Scientist: A methionine sits among helical alanines and a valine at this site on bacterial large ribosomal subunit protein uL30. How does our antibody Fv meet it?

The target: MPKKKTKEKSLVVTWKRSAIGRKEDQKATIAALGLRRLNQTVVVPDNEVTQGMIKKVEHLVEVTNG

The starting Fv: VH: EVQLVQSGAEVKKPGSSVKVSCKASGGTFRAMNISWVRQAPGQGLEWMGVIILVLGTTNYAQKFQGRVTITADESTSTAYMELSSLRSEDTAVYYCARFLIVTGGFDYWGQGTLVTVSS VL: NFMLTQPHSVSESPGKTVTISCTRSSGSITSSPVQWYQQRPGSAPTTVIYEGDKRPSGVPDRFSGSIDSSSNSASLTISGLKTEDEADYYCQSYDYSLNEAVFGGGTKLTVL

The two are predicted to dock like this:
């Protein structure tokens, strides 16, 4: 199955709520997104990988289009 | 501080498989993304694929689709790359490297594992 | 889908400045961050520039990176060239549509 081509987009992700007391999977996902402290913003590609990570922590982050 | 330590050199016959290990330390293993990159003698760097540990998913370069399998064992903080149906042109140094989704790049590299495929 | 093209080799004398180009074949060079790696013989690559122009801790400031949108290229510049800078240099970017890393072909720097 050929890989799907999409327009290159980015997402602006801001860490808004603490992961303290959350499941280890959510803590690891915050770290995998490159977020190190509350209110930090990162820019990541908009693709299936980053969307999957964001979904795991959607209640902890705010996301806007880049 | 993250370190990636790979298994030792291997000599393989054509048609066989090789499995190289990459043990990570100094970080949270589940938060890592581990890629494999190879380099044939005198040649450039060639990306093979990545495992995204928080998602449990892999993505492989089209060239290696169907021959490469990247796995991980969280209990030992070790990633593996298995390449099957080996040919002489698969002779190369195989590196593991930590992939950073924010930069799209690799900040820590293993020392490399020479795999020699000869009859 | 895109390729990154580097000169095969460059050479320059100690104390001088060299620039290594990295030209993207399709899409914009600004669509994804560009990294530069130094690889000495027998060693793993190490990052000398990330995100186009940033240096990791411990990389001397004589290494600099830049992006030129008009030529669709990235450049690595090494000033005050030293004999220990003799190495292979690779640019790298990420193809977000395929979720694959793309390396340039590499440039052998000789310091004469």
């Amino acid at each position: 199955m050929p890989k799907k081509k999409t327009k290159e987009k980015s997402l602006v992700v801001t860490w808004k709520r603490s992961a303290i007391g959350r499941k280890e999977d959510q803590k690891a996902t915050i770290a995998a997104l490159g977020l190190r402290r509350l209110n930090q913003t990162v820019v990541v590609p908009d693709n299936e990988v980053t969307q999957g990570m964001i979904k795991k922590v959607e209640h902890l982050v705010e996301v806007t289009n880049g | 501080e993250v370190q990636l330590v790979q298994s030792g050199a291997e000599v393989k016959k054509p048609g066989s498989s090789v499995k190289v290990s990459c043990k990570a330390s100094g970080g949270t293993f589940r938060a890592m993304n581990i890629s494999w990159v190879r380099q044939a003698p005198g040649q450039g760097l060639e990306w093979m694929g990545v495992i995204i540990l928080v998602l449990g998913t892999t993505n492989y370069a089209q060239k290696f689709q169907g021959r490469v399998t990247i796995t991980a064992d969280e209990s030992t903080s070790t990633a593996y790359m298995e390449l099957s149906s080996l040919r002489s042109e698969d002779t190369a140094v195989y590196y593991c490297a930590r992939f950073l989704i924010v930069t799209g790049g690799f900040d820590y590299w293993g020392q490399g594992t020479l795999v020699t495929v000869s009859s | 889908n895109f390729m990154l093209t580097q000169p095969h080799s460059v050479s320059e004398s100690p104390g001088k400045t060299v620039t290594i180009s990295c030209t993207r074949s399709s899409g914009s060079i600004t669509s994804s961050p560009v990294q530069w790696y130094q690889q000495r013989p027998g060693s793993a690559p190490t990052t000398v520039i990330y995100e186009g122009d940033k240096r990791p801790s411990g990389v001397p400031d004589r290494f600099s990176g830049s992006i030129d949108s008009s030529s669709n290229s990235a450049s690595l510049t090494i000033s005050g060239l030293k004999t220990e800078d003799e190495a292979d240099y690779y640019c790298q970017s990420y193809d977000y549509s395929l979720n694959e890393a793309v390396f340039g072909g590499g440039t052998k720097l000789t310091v004469l």

Colleague: All structures and outcomes here are computed predictions, with nothing measured experimentally. Numbering runs sequentially along each chain, making that methionine target Met53. Heavy-chain Val54 and Leu55 rest against it, and heavy-chain Ile52 meets target Val49. Heavy-chain Arg30 and Ala31 touch target Ala28, while both chains' CDR3 loops lie around target Pro45.

Scientist: What's your verdict on heavy-chain leucine 55 to tyrosine: a help, a hindrance, or neither for binding?

Colleague: A major hindrance, by prediction. In CDR-H2, Leu55 nestles against target Val49, Gly52, Met53 and Lys56, whereas the mutant has no reliable pose. Glycine leaves a shallow hollow on a helix, which may fit leucine but not a long, rigid ring. Leucine stays.

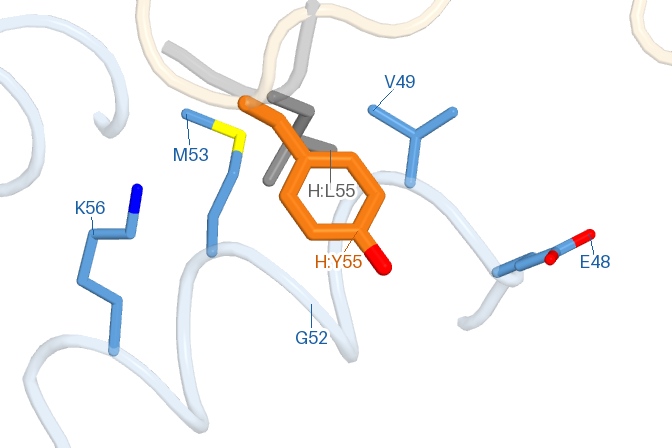
Heavy-chain leucine 55 to tyrosine, with the old side chain gray, the new one orange and target residues, including Val49, Gly52 and Met53, blue. These views use one predicted model apiece and draw its polar contacts as dashes; the discussion ignores those that don't recur across predictions.

Scientist: Is binding diminished with heavy-chain isoleucine 101 to valine plus light-chain threonine 30 to tyrosine?

Colleague: No, predicted binding is about the same. In CDR-H3, Ile101 touches target Pro45, Val49 and Thr50; valine meets target Thr50 and Met53 in a shifted pose. The CDR-L1 tyrosine grazes target Lys5 and Thr6, where threonine has no lasting contact. It looks like an even trade, and neither substitution is kept.

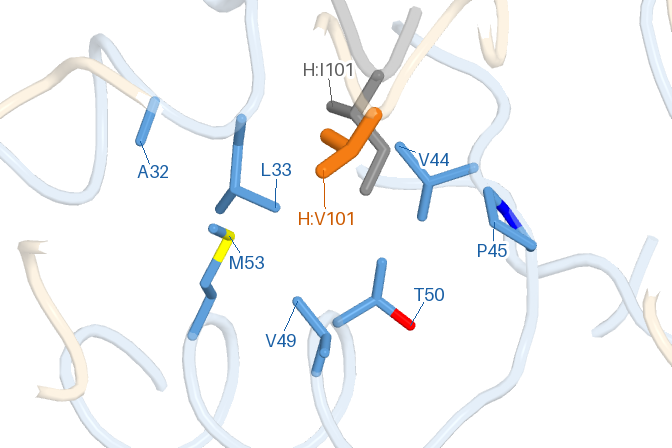
Heavy-chain isoleucine 101 to valine, with target Pro45, Val49, Thr50 and Met53.

Scientist: What's the likely effect of heavy-chain arginine 30 to glutamine with light-chain threonine 30 to tyrosine?

Colleague: Likely a loss in predicted binding. In CDR-H1, glutamine still touches target Ala28 but gives up arginine's salt bridge to target Asp25. Light-chain position 30 makes no consistent contact either way. Losing the charge pair may matter, though the substitutions aren't separated. The starting design remains the current lead.

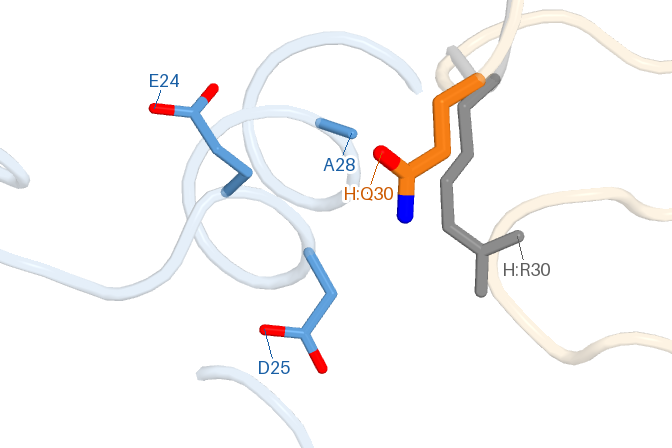
Heavy-chain arginine 30 to glutamine, with target Glu24, Asp25 and Ala28.

Scientist: Rate heavy-chain arginine 30 to glutamine plus light-chain tyrosine 94 to glutamine as positive, negative, or null for affinity.

Colleague: Positive, the prediction says, and this mutant becomes the current lead. The salt bridge again disappears, and neither residue at CDR-L3 position 94 steadily touches the target. Heavy-chain Ile101 exchanges target Pro45 for Val44. The light-chain substitution might act indirectly on the loops, but the contacts don't establish why the pair helps.

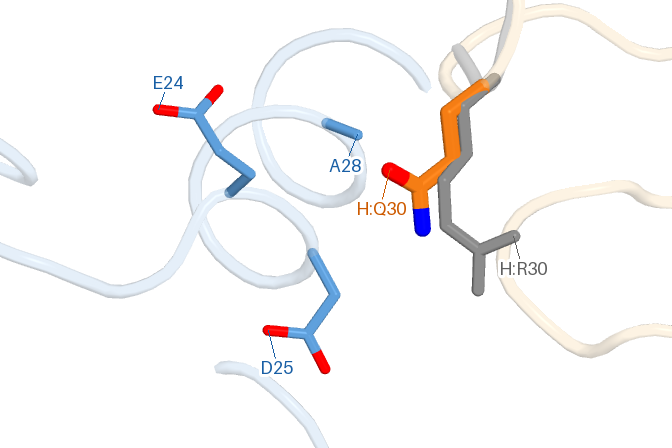
Heavy-chain arginine 30 to glutamine, beside target Glu24, Asp25 and Ala28.

Scientist: Can the light-chain proline 33 to histidine mutant out-bind the current lead?

Colleague: Yes, it's predicted to, so histidine is carried forward. Neither residue at this CDR-L1 position stays in contact with the target, leaving the gain unexplained. Replacing proline frees the backbone, which could let the loop settle differently.

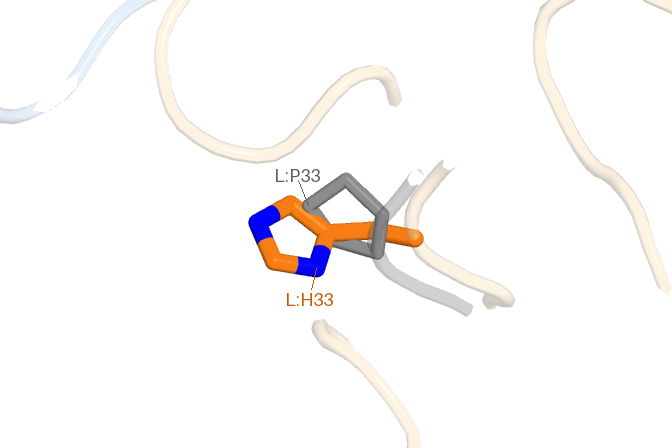
Light-chain proline 33 to histidine, with no target residue near enough to draw.

Scientist: Help me understand how heavy-chain glutamine 30 to arginine and alanine 31 to asparagine affect recognition.

Colleague: Predicted recognition suffers badly, and both are dropped. Arginine touches target Ala28 as glutamine does, without recovering the salt bridge. In the current lead, heavy-chain Ala31 faces target Ala28, Ala31 and Ala32, and asparagine keeps those neighbours. A polar amide may sit poorly against their methyl groups, although arginine could share the blame.

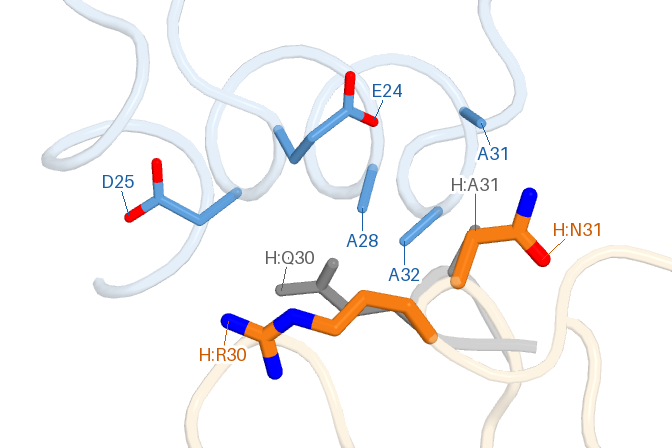
Heavy-chain alanine 31 to asparagine and glutamine 30 to arginine, with target Asp25, Ala28, Ala31 and Ala32.

Scientist: Are heavy-chain alanine 31 to lysine and isoleucine 101 to aspartate together a help, a hindrance, or neither?

Colleague: A severe hindrance to modelled binding, so neither stays. The alanine lies on the target's alanine patch, and the isoleucine now contacts target Val44, Pro45, Thr50 and Met53. The mutant finds no dependable placement. Both substitutions bring charge to largely nonpolar surfaces, so either could be responsible.

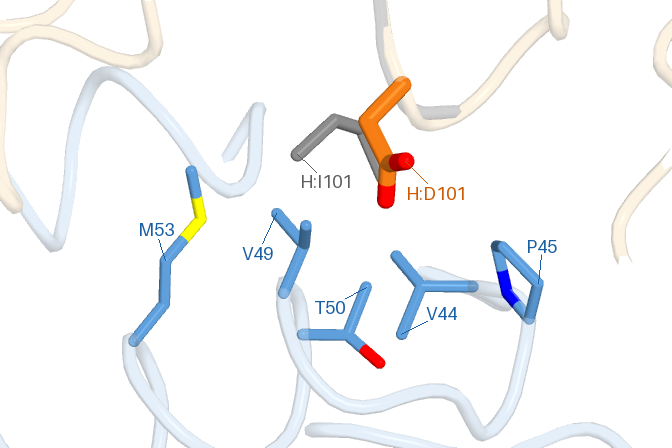
Heavy-chain isoleucine 101 to aspartate, overlaid on the earlier pose, with target Val44, Pro45, Thr50 and Met53.

Scientist: Is binding diminished in the heavy-chain isoleucine 101 to leucine mutant?

Colleague: Yes, diminished in the prediction, so isoleucine remains. Leucine reaches the same target Val44, Pro45, Thr50 and Met53, so contacts alone don't explain it. Isoleucine branches at the beta carbon, next to the backbone, and that shape may fit better or steady the loop.

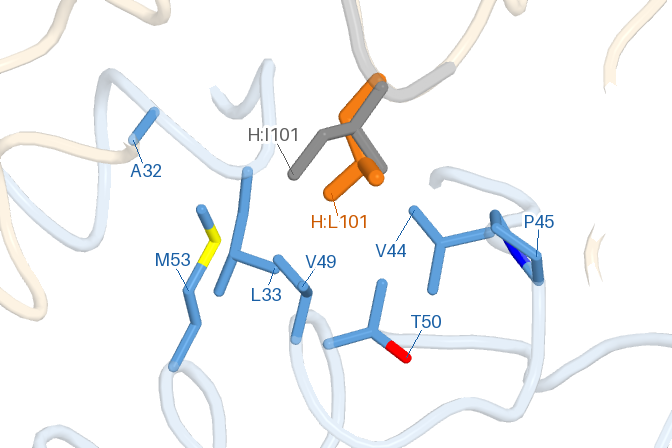
Heavy-chain isoleucine 101 to leucine, with target Val44, Pro45, Thr50 and Met53.

Scientist: What's the likely effect of light-chain threonine 30 to tyrosine alone?

Colleague: Likely no real change in computed binding. Neither side chain holds a contact with the target, so the ring apparently has nothing to contribute here. The current lead keeps threonine.

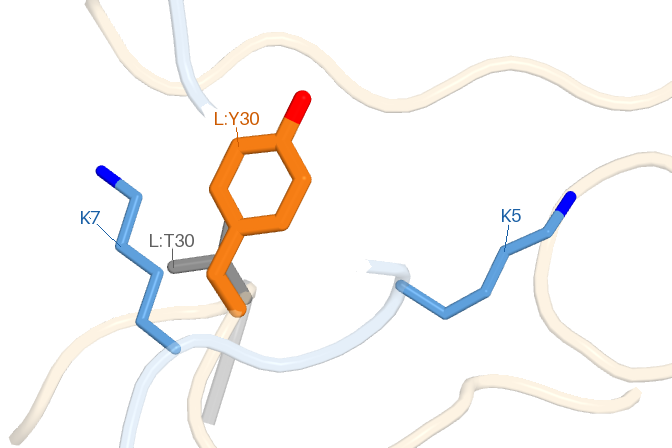
Light-chain threonine 30 to tyrosine, with target Lys5 and Lys7.

Scientist: Rate heavy-chain methionine 32 to phenylalanine with heavy-chain isoleucine 101 to valine: positive, negative, or null?

Colleague: Positive for expected affinity, and both enter the current lead. Valine retains target Thr50 and Met53 while letting go of Val44 and Pro45, and it preserves beta branching. Position 32, in CDR-H1, has no persistent target contact before or after. Phenylalanine might support that loop from within, but neither substitution can take sole credit.

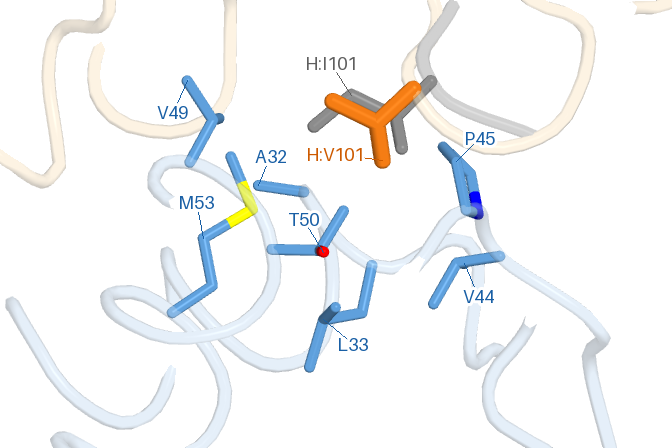
Heavy-chain isoleucine 101 to valine, with target Val44, Pro45, Thr50 and Met53.

Scientist: Can heavy-chain glutamine 30 to valine plus light-chain tyrosine 96 to phenylalanine out-bind the current lead?

Colleague: No, it's predicted to fall far short, and both are discarded. Valine keeps glutamine's contact with target Ala28. In CDR-L3, phenylalanine stays against target Pro45 and adds Glu8. Each substitution removes a polar group, which might matter near the target's acidic residues, but these contacts don't account for so large a drop.

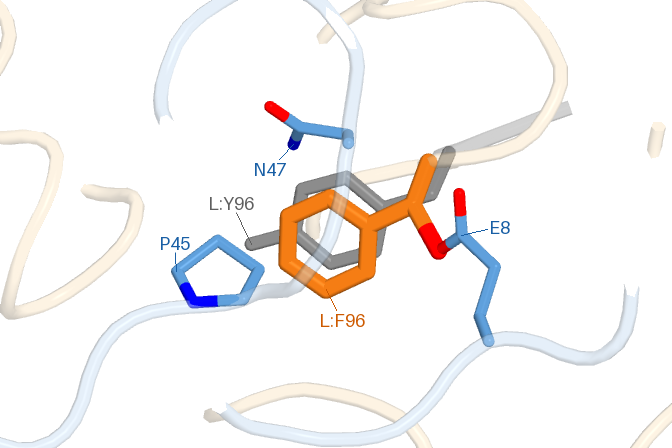
Light-chain tyrosine 96 to phenylalanine, with target Glu8, Pro45 and Asn47.

Scientist: I wonder how light-chain threonine 30 to tyrosine affects recognition in this newer background.

Colleague: Modelled recognition looks essentially the same. Threonine only brushes target Glu8. Tyrosine lies along target Lys5, Thr6 and Lys7, with a backbone-to-backbone hydrogen bond to Lys7, and light-chain His33 picks up target Thr6. This lysine-rich end of the target may be flexible, so pinning it down could cost what the contacts earn. Threonine stays.

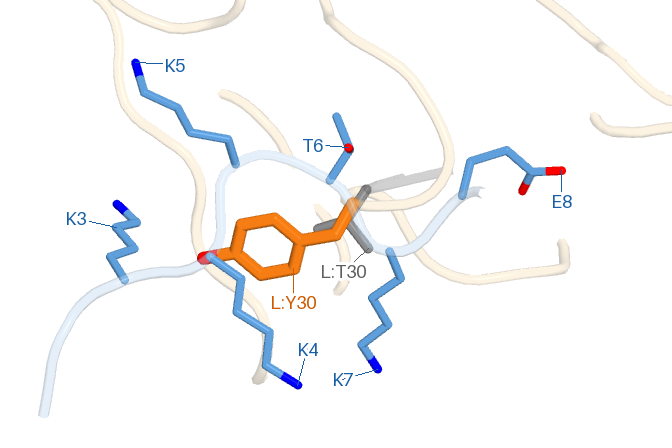
Light-chain threonine 30 to tyrosine, with target Lys5, Thr6, Lys7 and Glu8.

Scientist: Your verdict on heavy-chain phenylalanine 99 to tyrosine with light-chain glycine 27 to glutamine: help, hindrance, or neither?

Colleague: Neither, really, for predicted binding. These CDR-H3 and CDR-L1 positions have no regular hold on the target in either design, which may be why the added polar groups are tolerated. The pair isn't adopted.

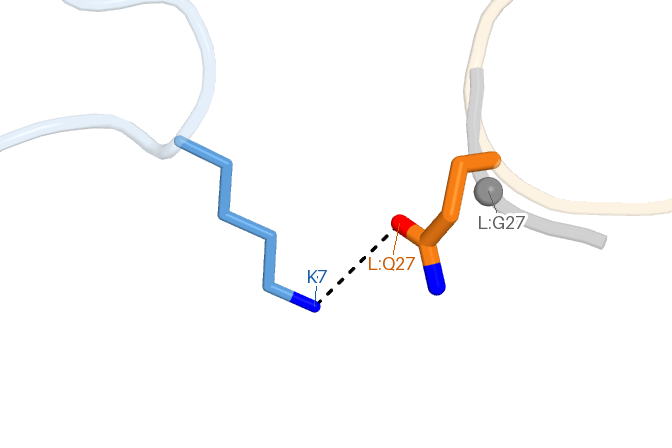
Light-chain glycine 27 to glutamine, with target Lys7.

Scientist: Is binding diminished by heavy-chain alanine 31 to methionine?

Colleague: Yes, predicted binding is greatly diminished. Alanine fits against target Ala28, Ala31 and Ala32, while the mutant can't be placed with confidence. Methionine is nonpolar too, so I infer that size is the problem: the loop seems too close to the helix for a long side chain. Alanine is retained.

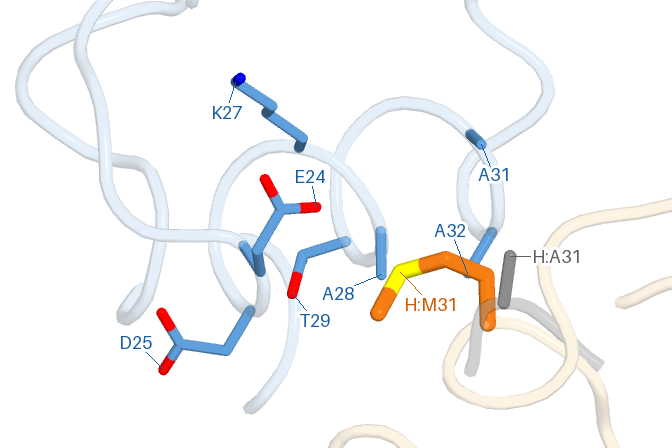
Heavy-chain alanine 31 to methionine, overlaid on the earlier pose, with target Ala28, Ala31 and Ala32.

Scientist: What's the likely effect of heavy-chain alanine 31 to threonine plus light-chain threonine 30 to histidine?

Colleague: A large loss in binding is expected, so neither is kept. The original residues meet the target's alanine patch and skim its Glu8, respectively; the mutant has no trustworthy pose. Since light-chain position 30 tolerates tyrosine, I suspect even threonine crowds the patch, though histidine isn't ruled out.

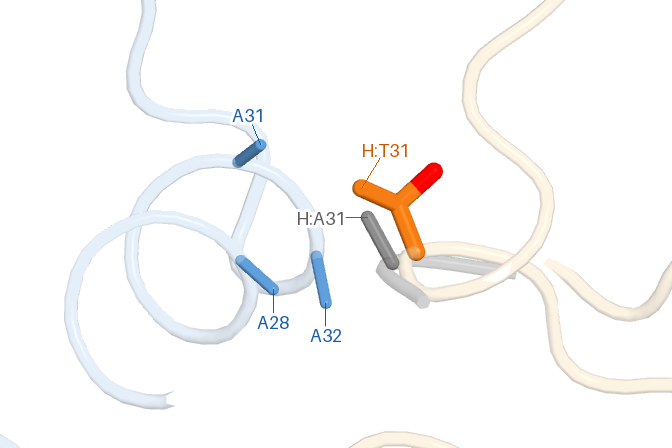
Heavy-chain alanine 31 to threonine, with target Ala28, Ala31 and Ala32.

Scientist: Would you rate heavy-chain asparagine 33 to aspartate positive, negative, or null?

Colleague: Strongly negative for computed affinity, so asparagine stays. This CDR-H1 residue only just reaches target Met53, yet with aspartate no convincing pose emerges. The shapes are nearly identical, which points to the cost of charge beside a nonpolar surface, or to a lost hydrogen-bond donor.

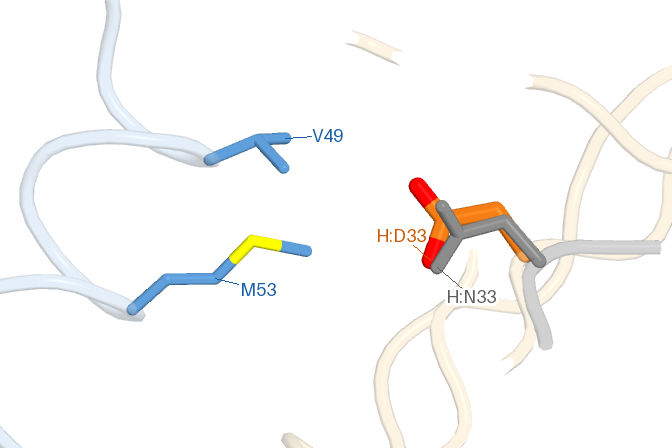
Heavy-chain asparagine 33 to aspartate, overlaid on the earlier pose, with target Val49 and Met53.

Scientist: Can a mutant with heavy-chain glutamine 30 to arginine and valine 101 to aspartate out-bind the current lead?

Colleague: No, its predicted binding is far weaker. Glutamine touches target Ala28 and valine covers target Thr50 and Met53, but the mutant's placement is uncertain. Burying aspartate there would plausibly mean shedding water with no countercharge, although arginine's share is unknown. Both are set aside.

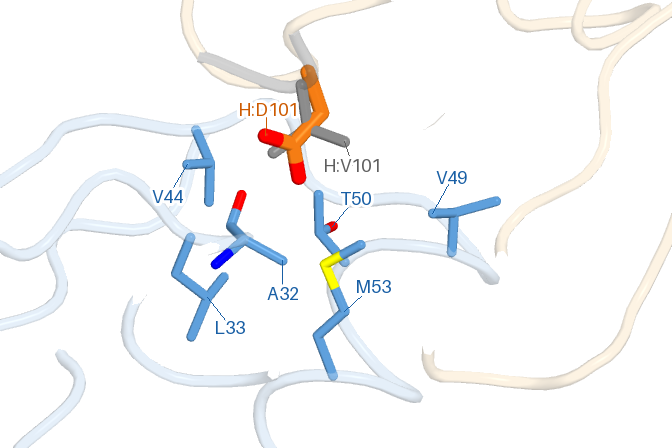
Heavy-chain valine 101 to aspartate, overlaid on the earlier pose, with target Val49, Thr50 and Met53.

Scientist: Which design comes out best overall?

Colleague: The one carrying heavy-chain Gln30, Phe32 and Val101 with light-chain His33 and Gln94. It's predicted to bind far better than the start, with a confidently modelled interface.

Its sequence: VH: EVQLVQSGAEVKKPGSSVKVSCKASGGTFQAFNISWVRQAPGQGLEWMGVIILVLGTTNYAQKFQGRVTITADESTSTAYMELSSLRSEDTAVYYCARFLVVTGGFDYWGQGTLVTVSS VL: NFMLTQPHSVSESPGKTVTISCTRSSGSITSSHVQWYQQRPGSAPTTVIYEGDKRPSGVPDRFSGSIDSSSNSASLTISGLKTEDEADYYCQSQDYSLNEAVFGGGTKLTVL

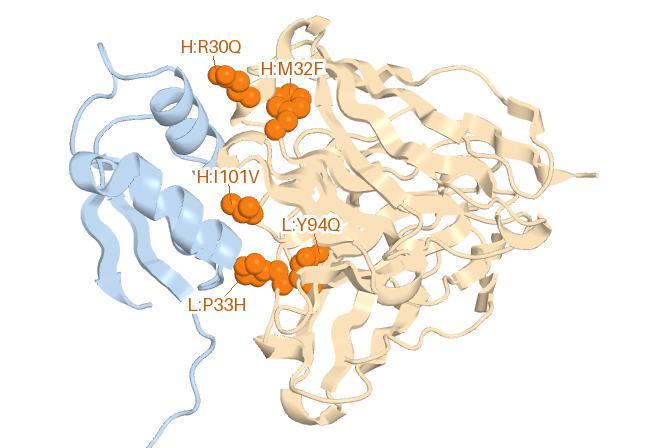
The whole final complex, with the target pale blue, the binder pale orange and side chains that differ from the start as orange spheres.

Scientist: So what does this target want from a binder?

Colleague: The predictions favor compact, nonpolar side chains against its helices. Heavy-chain Ile52, Val54 and Leu55 cover the surface around target Val49 and Met53. Heavy-chain position 31 does best with tiny alanine against the alanine patch, and heavy-chain position 101 with beta-branched valine or isoleucine against target Thr50 and Met53. At the edges, heavy-chain Gln30 meets target Ala28 and light-chain Tyr96 meets target Pro45, and the salt bridge to target Asp25 appears dispensable. Residues without direct contact deserve attention too, as light-chain His33 suggests, whereas reaching the target's lysine-rich end brings no clear gain.

They disfavor larger residues at heavy-chain position 31, tyrosine at 55, leucine at 101 and aspartate at 33. They also disfavor the pairs that put aspartate at heavy-chain position 101, and stripping the polar groups from heavy-chain Gln30 and light-chain Tyr96 together.